# Shaping a helical minibinder against a CULT domain protein

The target is a CULT domain-containing protein from Solidesulfovibrio; the sequence used may be just one domain of it.

Target sequence: MVCAACRLMITAPSWRVAVAGTHRHVFANPLGHVFEIGCFAAAPGCAAIGSATSDFSWFPGTLWQAAVCVACGRHLGWRYVQSDGGTFFGLILNRLHQMPENLA

The starting binder, a helical miniprotein of 94 residues: SVEEKIRFLERKLREYARRYRDNEKIRELVSEMREILRKIKRTRDPRRKLRLYERFFILAEYLLVFLKRAKMDKREFNEFRNYARDLYDEVILN

Backbone model:
């Protein structure tokens, strides 16, 4: 799955995970903007930016940071740190293009 | 208009720079956000301007967190948030 803006490899369908019962979620951020996100165990094409905070976290008990494309800087979602130290990414699905992995 | 929303946000960020000068996180965020708005005004390339707006709104999410922690008046908090949201809708969502 690649950045829709610059085509950098961000993540893959094999990294999809369920968090809080499902892979896909629809949430509003502190500004009131609605995002459809997918949860992924890893997103090597993302960099997390800013301080981690729990305020307004969509996943109770987690910290979040904004996640951007390492190549072009497009805002792609958020990185979450769980209470057990585990991490996952909530990526804005309409800012990614999916490519069939078995055709690469 | 986009111009009116930017002027409002610039004015509020100037006020916050003075009011919260002893809060390192707010001061740093406000300083960077003010610089981004200045860059947006002089940027003609639509792709670069869009990335500047996205950076501004990433920082706005963090600023709202720290303004809430600083116990900003609820009406003032909501007014700033609504202007930032409305600007986002015009320049990111079109």

The target's site combines strands and loops. It includes a stretch from Asn29 to His33, nonpolar side chains such as Ile49, Phe56, Trp64 and Ala66, and the charged Asp55, Arg74 and Arg95. The binder meets it with helices 3 and 4. Every structure and binding effect here is a computational prediction, with no experimental measurement behind it.

Each candidate carries substitutions in the binder and is compared with the incumbent, the best design so far.

## Helices 3 and 4 across the site

What does p.Phe57Gly + p.Glu61Leu + p.Arg81Lys do to the starting design?

Prediction: The candidate ranks worse. In the incumbent, Phe57 rests on the target's Leu31, Glu61 hydrogen-bonds to its Asn29 and Trp78, and Arg81 lies against its Pro30 and Leu31. The candidate cannot be placed reliably, so we can neither inspect its contacts nor single out a substitution.

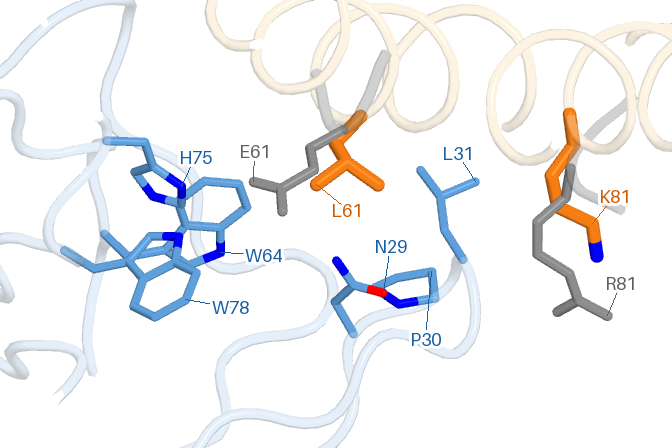
The p.Glu61Leu and p.Arg81Lys sites near target Asn29, Pro30, Leu31 and Trp78, with old side chains gray, new ones orange and target residues blue. Throughout, dashed lines are the polar contacts of just the one model drawn; the text follows the consensus of the predictions, so the two can differ.

How about p.Ile92Asn, in helix 4?

Prediction: Predicted affinity rises, and this becomes the incumbent. Ile92 only grazes the target's Arg95, and asparagine makes no lasting contact. Elsewhere, binder Lys25 gains a hydrogen bond to target Ser51, and binder Glu61 meets target Pro30. A polar residue may suit this edge position, though any benefit looks indirect.

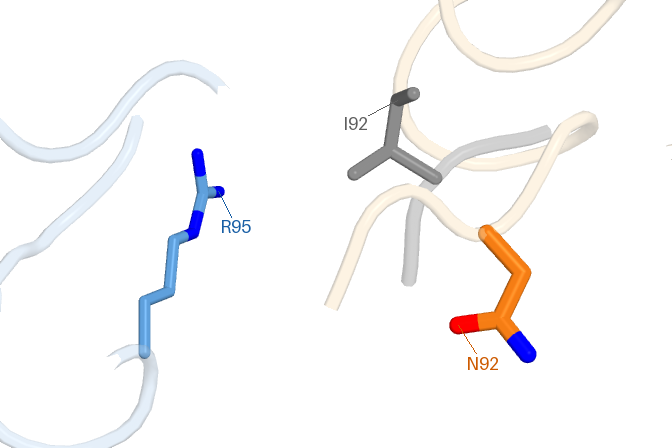
The p.Ile92Asn substitution beside target Arg95.

What follows from p.Ala60Val + p.Glu61Ala + p.Arg85Gln?

Prediction: We expect a weaker binder. Val60 gains packing against the target's Leu31, but Ala61 gives up glutamate's contacts with target Asn29 and Trp64 and its hydrogen bond to Trp78. Gln85 leaves target His33, and binder Tyr88 loses its hydrogen bond to target Arg95. The losses plausibly outweigh the gain.

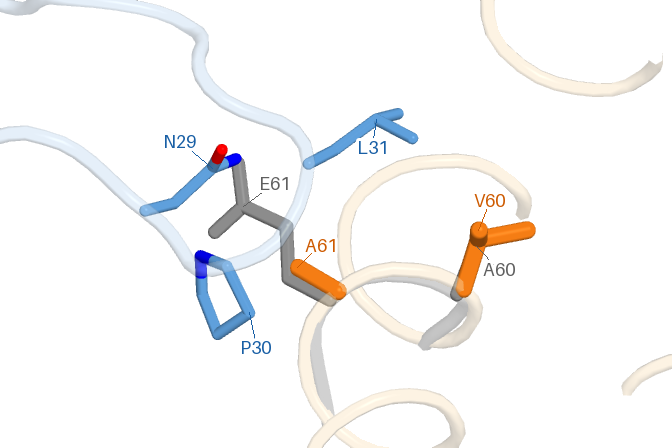
The p.Glu61Ala and p.Ala60Val sites near target Asn29, Pro30 and Leu31, with the old binder laid onto the new pose.

Where does p.Glu54Gln + p.Phe57Trp leave us?

Prediction: Predicted affinity falls sharply, and no trustworthy pose emerges. The incumbent's Glu54 forms a salt bridge with target Arg74 and a hydrogen bond to the backbone of target His75. Glutamine removes that charge, while tryptophan adds bulk where Phe57 meets target Leu31. Either could be responsible.

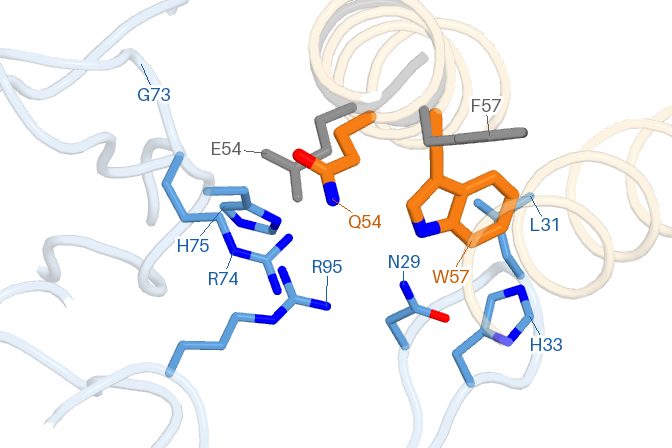
The p.Glu54Gln + p.Phe57Trp candidate laid onto the earlier pose, near target Leu31, His33, Arg74 and His75.

## The aromatic patch and the Leu31 loop

What happens with p.Tyr62Gln + p.Val65Tyr, in helix 3?

Prediction: The candidate ranks about the same, and the incumbent stays. Tyr62 hydrogen-bonds to the target's backbone at Ile49 and Ala66 and packs against Gly50 and Trp64; glutamine keeps only Trp64. Tyr65 trades valine's contact with target Asp55 for Pro30 and Trp64, retaining Phe56. The new ring may compensate for the old one.

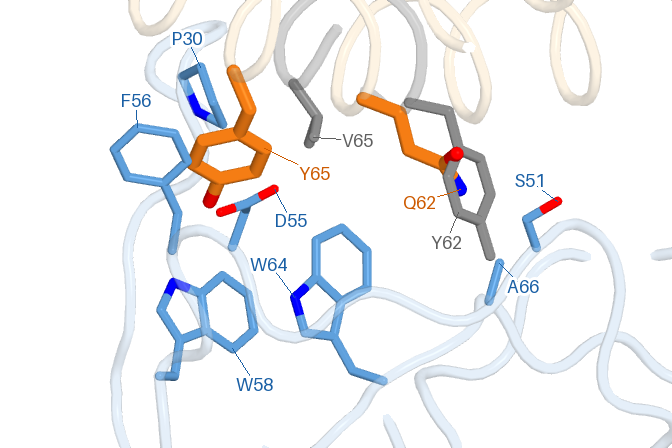
The p.Tyr62Gln + p.Val65Tyr pair near target Pro30, Phe56, Trp64 and Ala66.

What does p.Arg85Gln do alone?

Prediction: Predicted affinity holds steady, so Arg85 is kept. Arginine lies against the target's His33, whereas glutamine settles on its Leu31. This helix 4 position apparently needs no positive charge, which points to the other substitutions in the earlier trio.

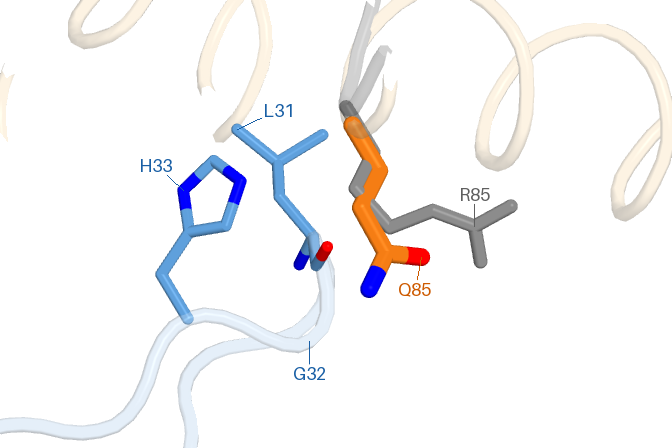
The p.Arg85Gln substitution beside target Leu31, Gly32 and His33.

And p.Asp89Leu, one turn further along?

Prediction: This is expected to reduce affinity greatly, and the pose becomes uncertain. Asp89 hydrogen-bonds to the target's His33 in the starting design but only brushes it in the incumbent. Leucine cannot offer that polar interaction, yet so light a contact hardly explains so large a loss.

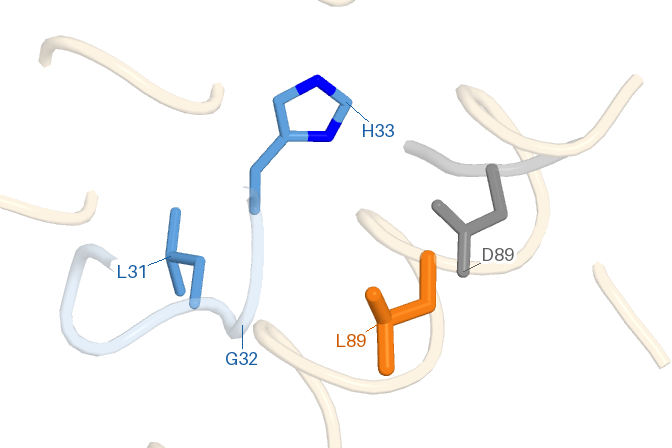
The p.Asp89Leu substitution near target Leu31, Gly32 and His33.

How does p.Lys5Leu + p.Glu61Met + p.Arg81Lys fare?

Prediction: It is expected to be a stronger binder, and all three substitutions carry forward. Position 5, in helix 1, stays clear of the target. Met61 keeps target Asn29 and Pro30 and adds Leu31, giving up Trp64 and the Trp78 hydrogen bond. Lys81 touches target Pro30 where arginine touched Leu31. Flexible, nonpolar methionine plausibly suits this loop, but the candidate cannot apportion credit.

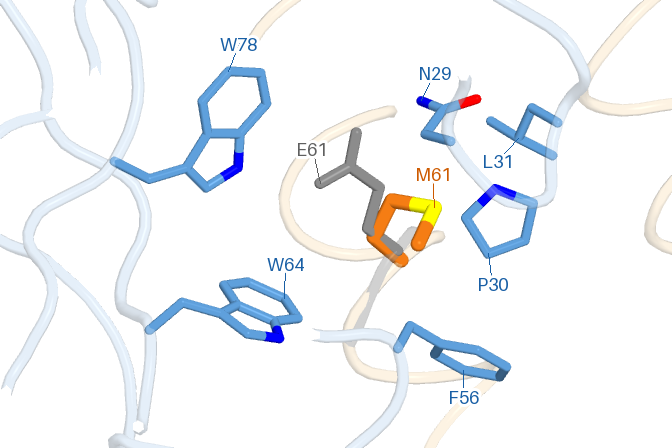
The p.Glu61Met substitution among target Asn29, Pro30, Leu31, Trp64 and Trp78.

What should we expect of p.Ala84Gly, in helix 4?

Prediction: It ranks better and takes over as incumbent. Alanine skims the target's Leu31, glycine skims both Leu31 and His33, and binder Lys81 now reaches Leu31 too. Glycine usually destabilizes a helix, but removing the methyl group here may let the target's loop sit closer.

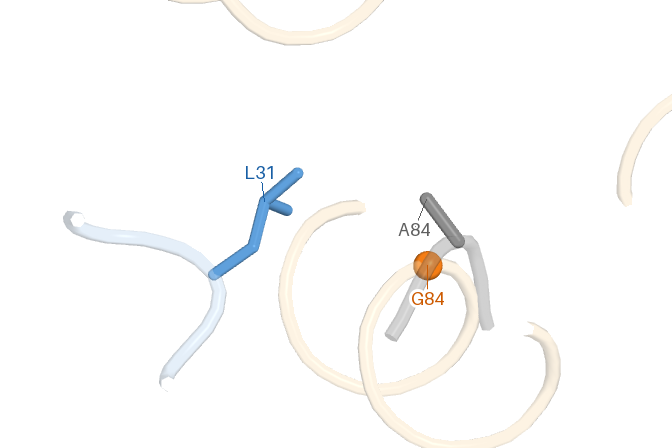
The p.Ala84Gly substitution beside target Leu31.

## Along the face of helix 3

What comes of p.Asp45Asn + p.Phe57Gly?

Prediction: Predicted affinity falls. Binder position 45 lies in a loop and makes no stable target contact either way. Phe57 now rests on the target's His33, whereas glycine just grazes Leu31. Binder Glu54 also loses target His75, and binder Ile58 loses target Ile49, suggesting that the helix sits less snugly.

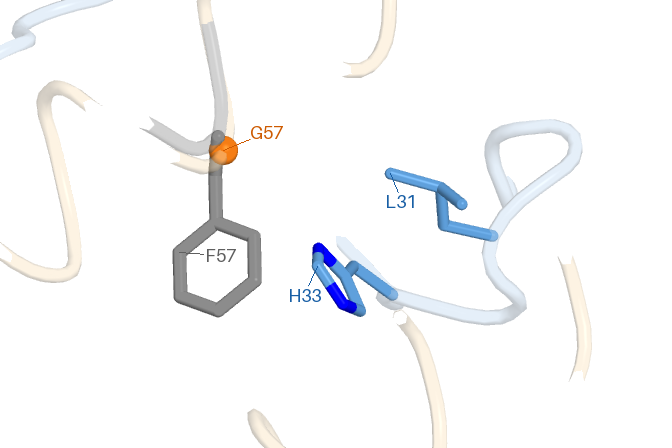
The p.Phe57Gly substitution near target Leu31 and His33.

How does p.Arg47Pro + p.Glu54Met compare?

Prediction: We expect a much weaker binder, with a shifted pose. Proline loses Arg47's hydrogen bond to the backbone of target Ala5. Met54 packs against target Ile49 and His75 but cannot replace glutamate's salt bridges to Arg74 and Arg95 or its bond to the His75 backbone. Both candidates that neutralize Glu54 fare badly, which suggests its charge matters, though neither isolates it.

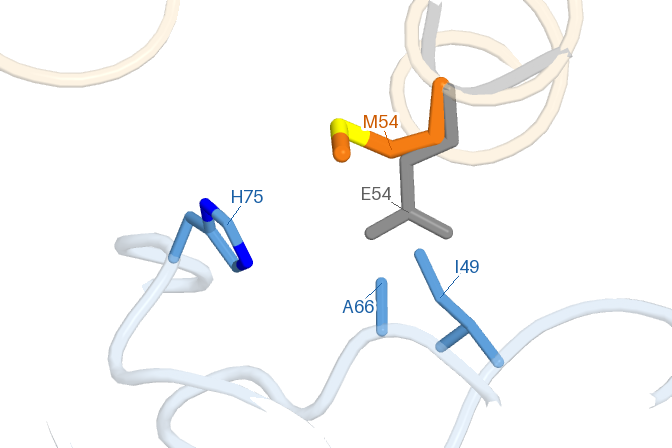
The p.Glu54Met substitution near target Ile49, Ala66 and His75, with the old binder laid onto the new pose.

What is the effect of p.Arg51Glu + p.Tyr62Ala?

Prediction: The candidate ranks far worse and has no dependable placement. Binder Arg51 packs against target Arg74 despite their like charges, so glutamate looks attractive on paper. But alanine strips away Tyr62's ring and its hydrogen bonds to the target backbone at Ile49, Ser51 and Ala66. That loss may dominate, although the two effects cannot be separated.

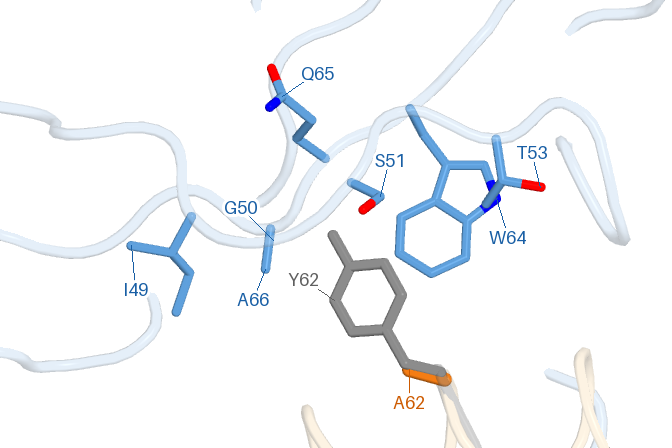
The p.Tyr62Ala substitution laid onto the earlier pose, near target Ile49, Ser51, Trp64 and Ala66.

What about p.Ile58Lys + p.Lys81Arg?

Prediction: Predicted affinity falls steeply, again without a credible pose. Ile58 nestles among the target's Ile49, Ala66 and His75, a largely nonpolar patch where a charge would be costly. Position 81, beside target Pro30 and Leu31, merely regains the arginine of earlier incumbents, making Lys58 the likelier cause.

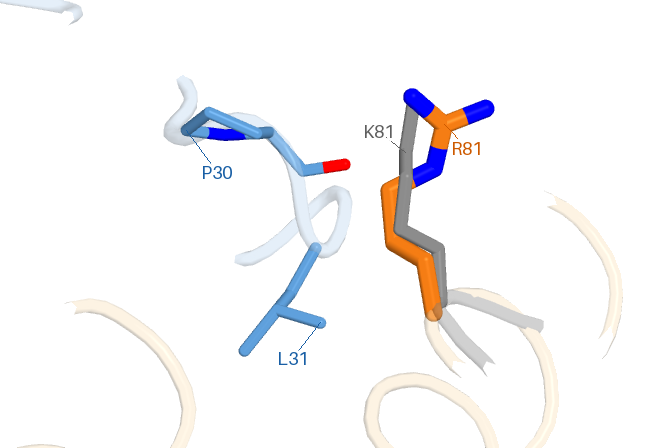
The p.Lys81Arg substitution laid onto the earlier pose, beside target Pro30 and Leu31.

How does the binder respond to p.Arg51Pro + p.Ala60Ser + p.Tyr62Gly?

Prediction: The trio is expected to reduce affinity severely, and its position on the target is unresolved. Proline replaces the side chain touching target Arg74, serine alters a faint contact with Leu31, and glycine removes the tyrosine lying on Gly50 and Trp64. Proline and glycine may also disturb helix 3 itself.

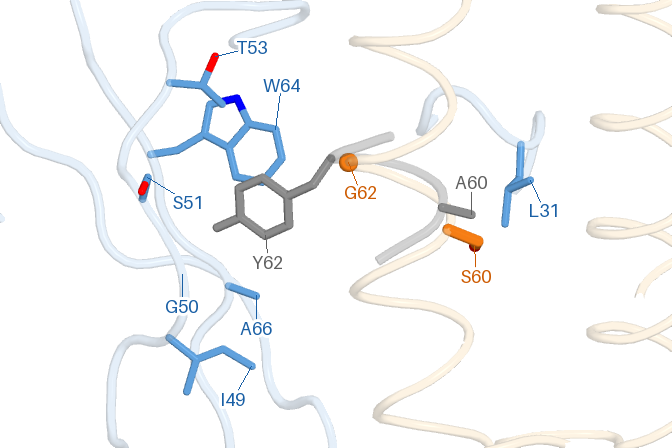
The p.Tyr62Gly and p.Ala60Ser sites near target Leu31, Ile49, Trp64 and Ala66.

What does p.Phe57Gly do by itself?

Prediction: It ranks worse. The ring's packing on target His33 gives way to a glancing contact with Leu31, and binder Glu54 stops packing against target His75. Binder Val65 gains target Thr53, apparently without making up the difference. This substitution alone could account for the decline in both earlier candidates containing it.

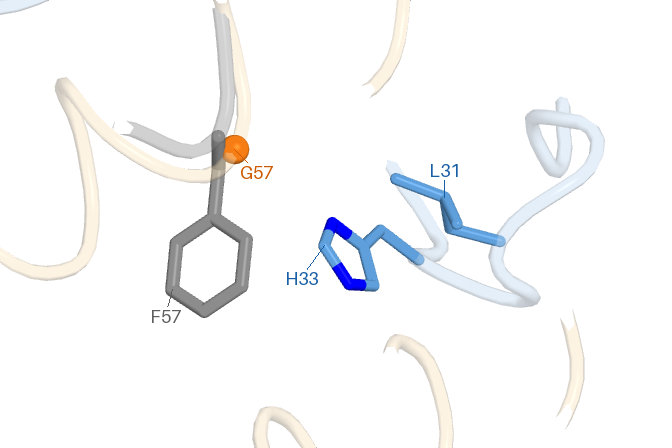
The p.Phe57Gly substitution beside target Leu31 and His33.

## The centre and rim of the interface

What do we get from p.Ala17Gly + p.Asn82Glu + p.Asn92Val?

Prediction: Predicted affinity is essentially unchanged, and the incumbent remains. Binder positions 17, in helix 1, and 82, in helix 4, stay off the target, while Val92 lightly touches its Arg95. Tolerating valine here cautions against crediting the earlier Asn92 gain to polarity alone.

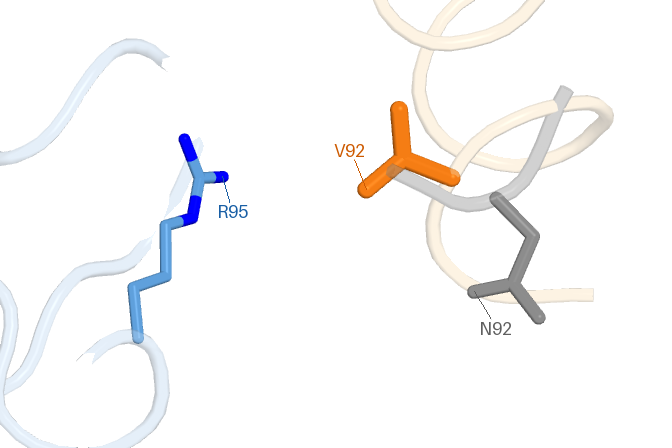
The p.Asn92Val substitution beside target Arg95.

Where does p.Met61Glu lead?

Prediction: The candidate is expected to be a weaker binder. Met61 spans the target's Asn29, Pro30, Leu31 and Phe56, whereas glutamate packs only against Trp64. This single reversal supports methionine as a contributor to the earlier gain, probably because it covers the nonpolar surface better than a charged side chain does.

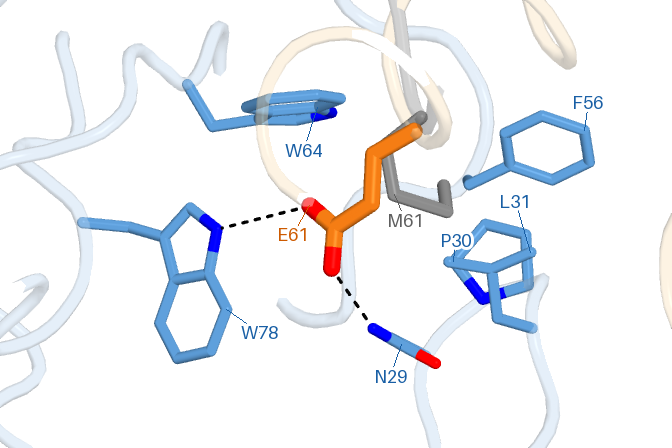
The p.Met61Glu substitution among target Asn29, Pro30, Leu31, Phe56 and Trp64.

What happens under p.Phe66Glu + p.Phe77Tyr?

Prediction: The pair is expected to enhance affinity, and both substitutions are adopted. Position 66, in helix 3, makes no persistent target contact before or after. Tyr77, in helix 4, adds only a faint touch on target Phe56. These contacts do not explain the gain.

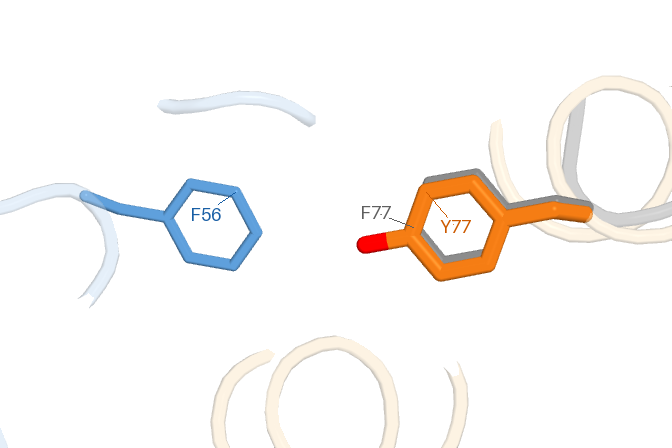
The p.Phe77Tyr substitution near target Phe56.

And what of p.Leu50Ala, in helix 3?

Prediction: It ranks level with the incumbent, which is retained. Leu50 just reaches the target's Arg74, and alanine does not. That marginal contact seems to contribute little.

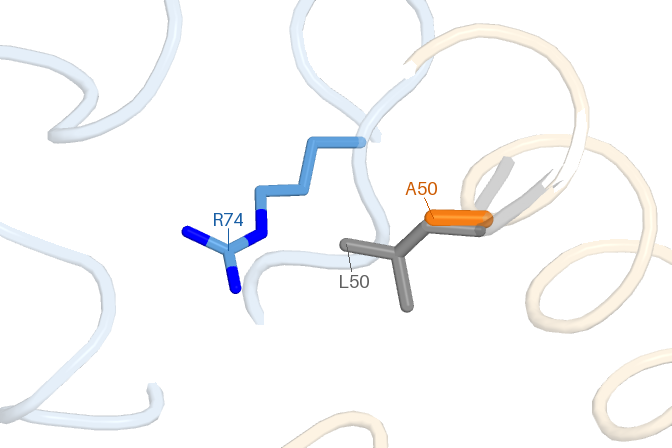
The p.Leu50Ala substitution near target Arg74.

## What this target wants

The best design carries p.Lys5Leu + p.Glu61Met + p.Phe66Glu + p.Phe77Tyr + p.Arg81Lys + p.Ala84Gly + p.Ile92Asn. It ranks far better than the start, and its interface is predicted with confidence.

Final sequence: SVEELIRFLERKLREYARRYRDNEKIRELVSEMREILRKIKRTRDPRRKLRLYERFFILAMYLLVELKRAKMDKREYNEFKNYGRDLYDEVNLN

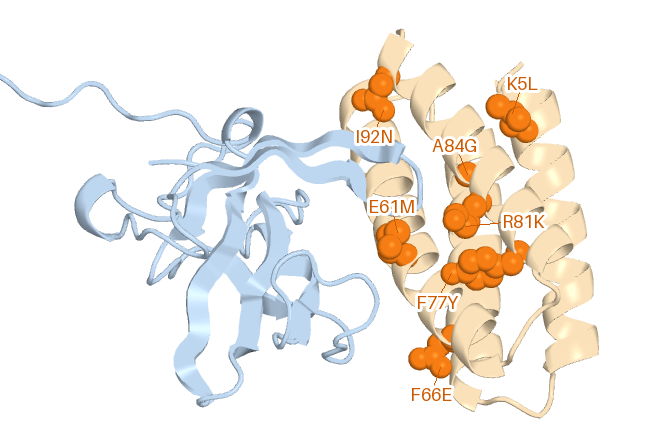
The final complex, with the target pale blue, the binder pale orange and side chains that differ from the start as orange spheres.

The predictions favor an interface carried by helix 3. The clearest preferences, each tested singly, are phenylalanine over glycine at binder position 57, against target His33, and methionine over glutamate at 61, across target Asn29, Pro30, Leu31 and Phe56.

Combined substitutions suggest three more: an acidic residue at binder position 54 for target Arg74 and Arg95, a nonpolar one at 58 for target Ile49 and Ala66, and tyrosine at 62 to cover target Trp64 and bond to the nearby backbone. Glutamine at 62 is tolerated alongside tyrosine at 65.

In helix 4, the predictions favor glycine at 84 beside target Leu31 and keeping aspartate at 89, while 85 accepts arginine or glutamine. They argue against leucine at 89 and, less directly, against neutralizing Glu54, placing a charge at 58, or cutting Tyr62 down to alanine or glycine.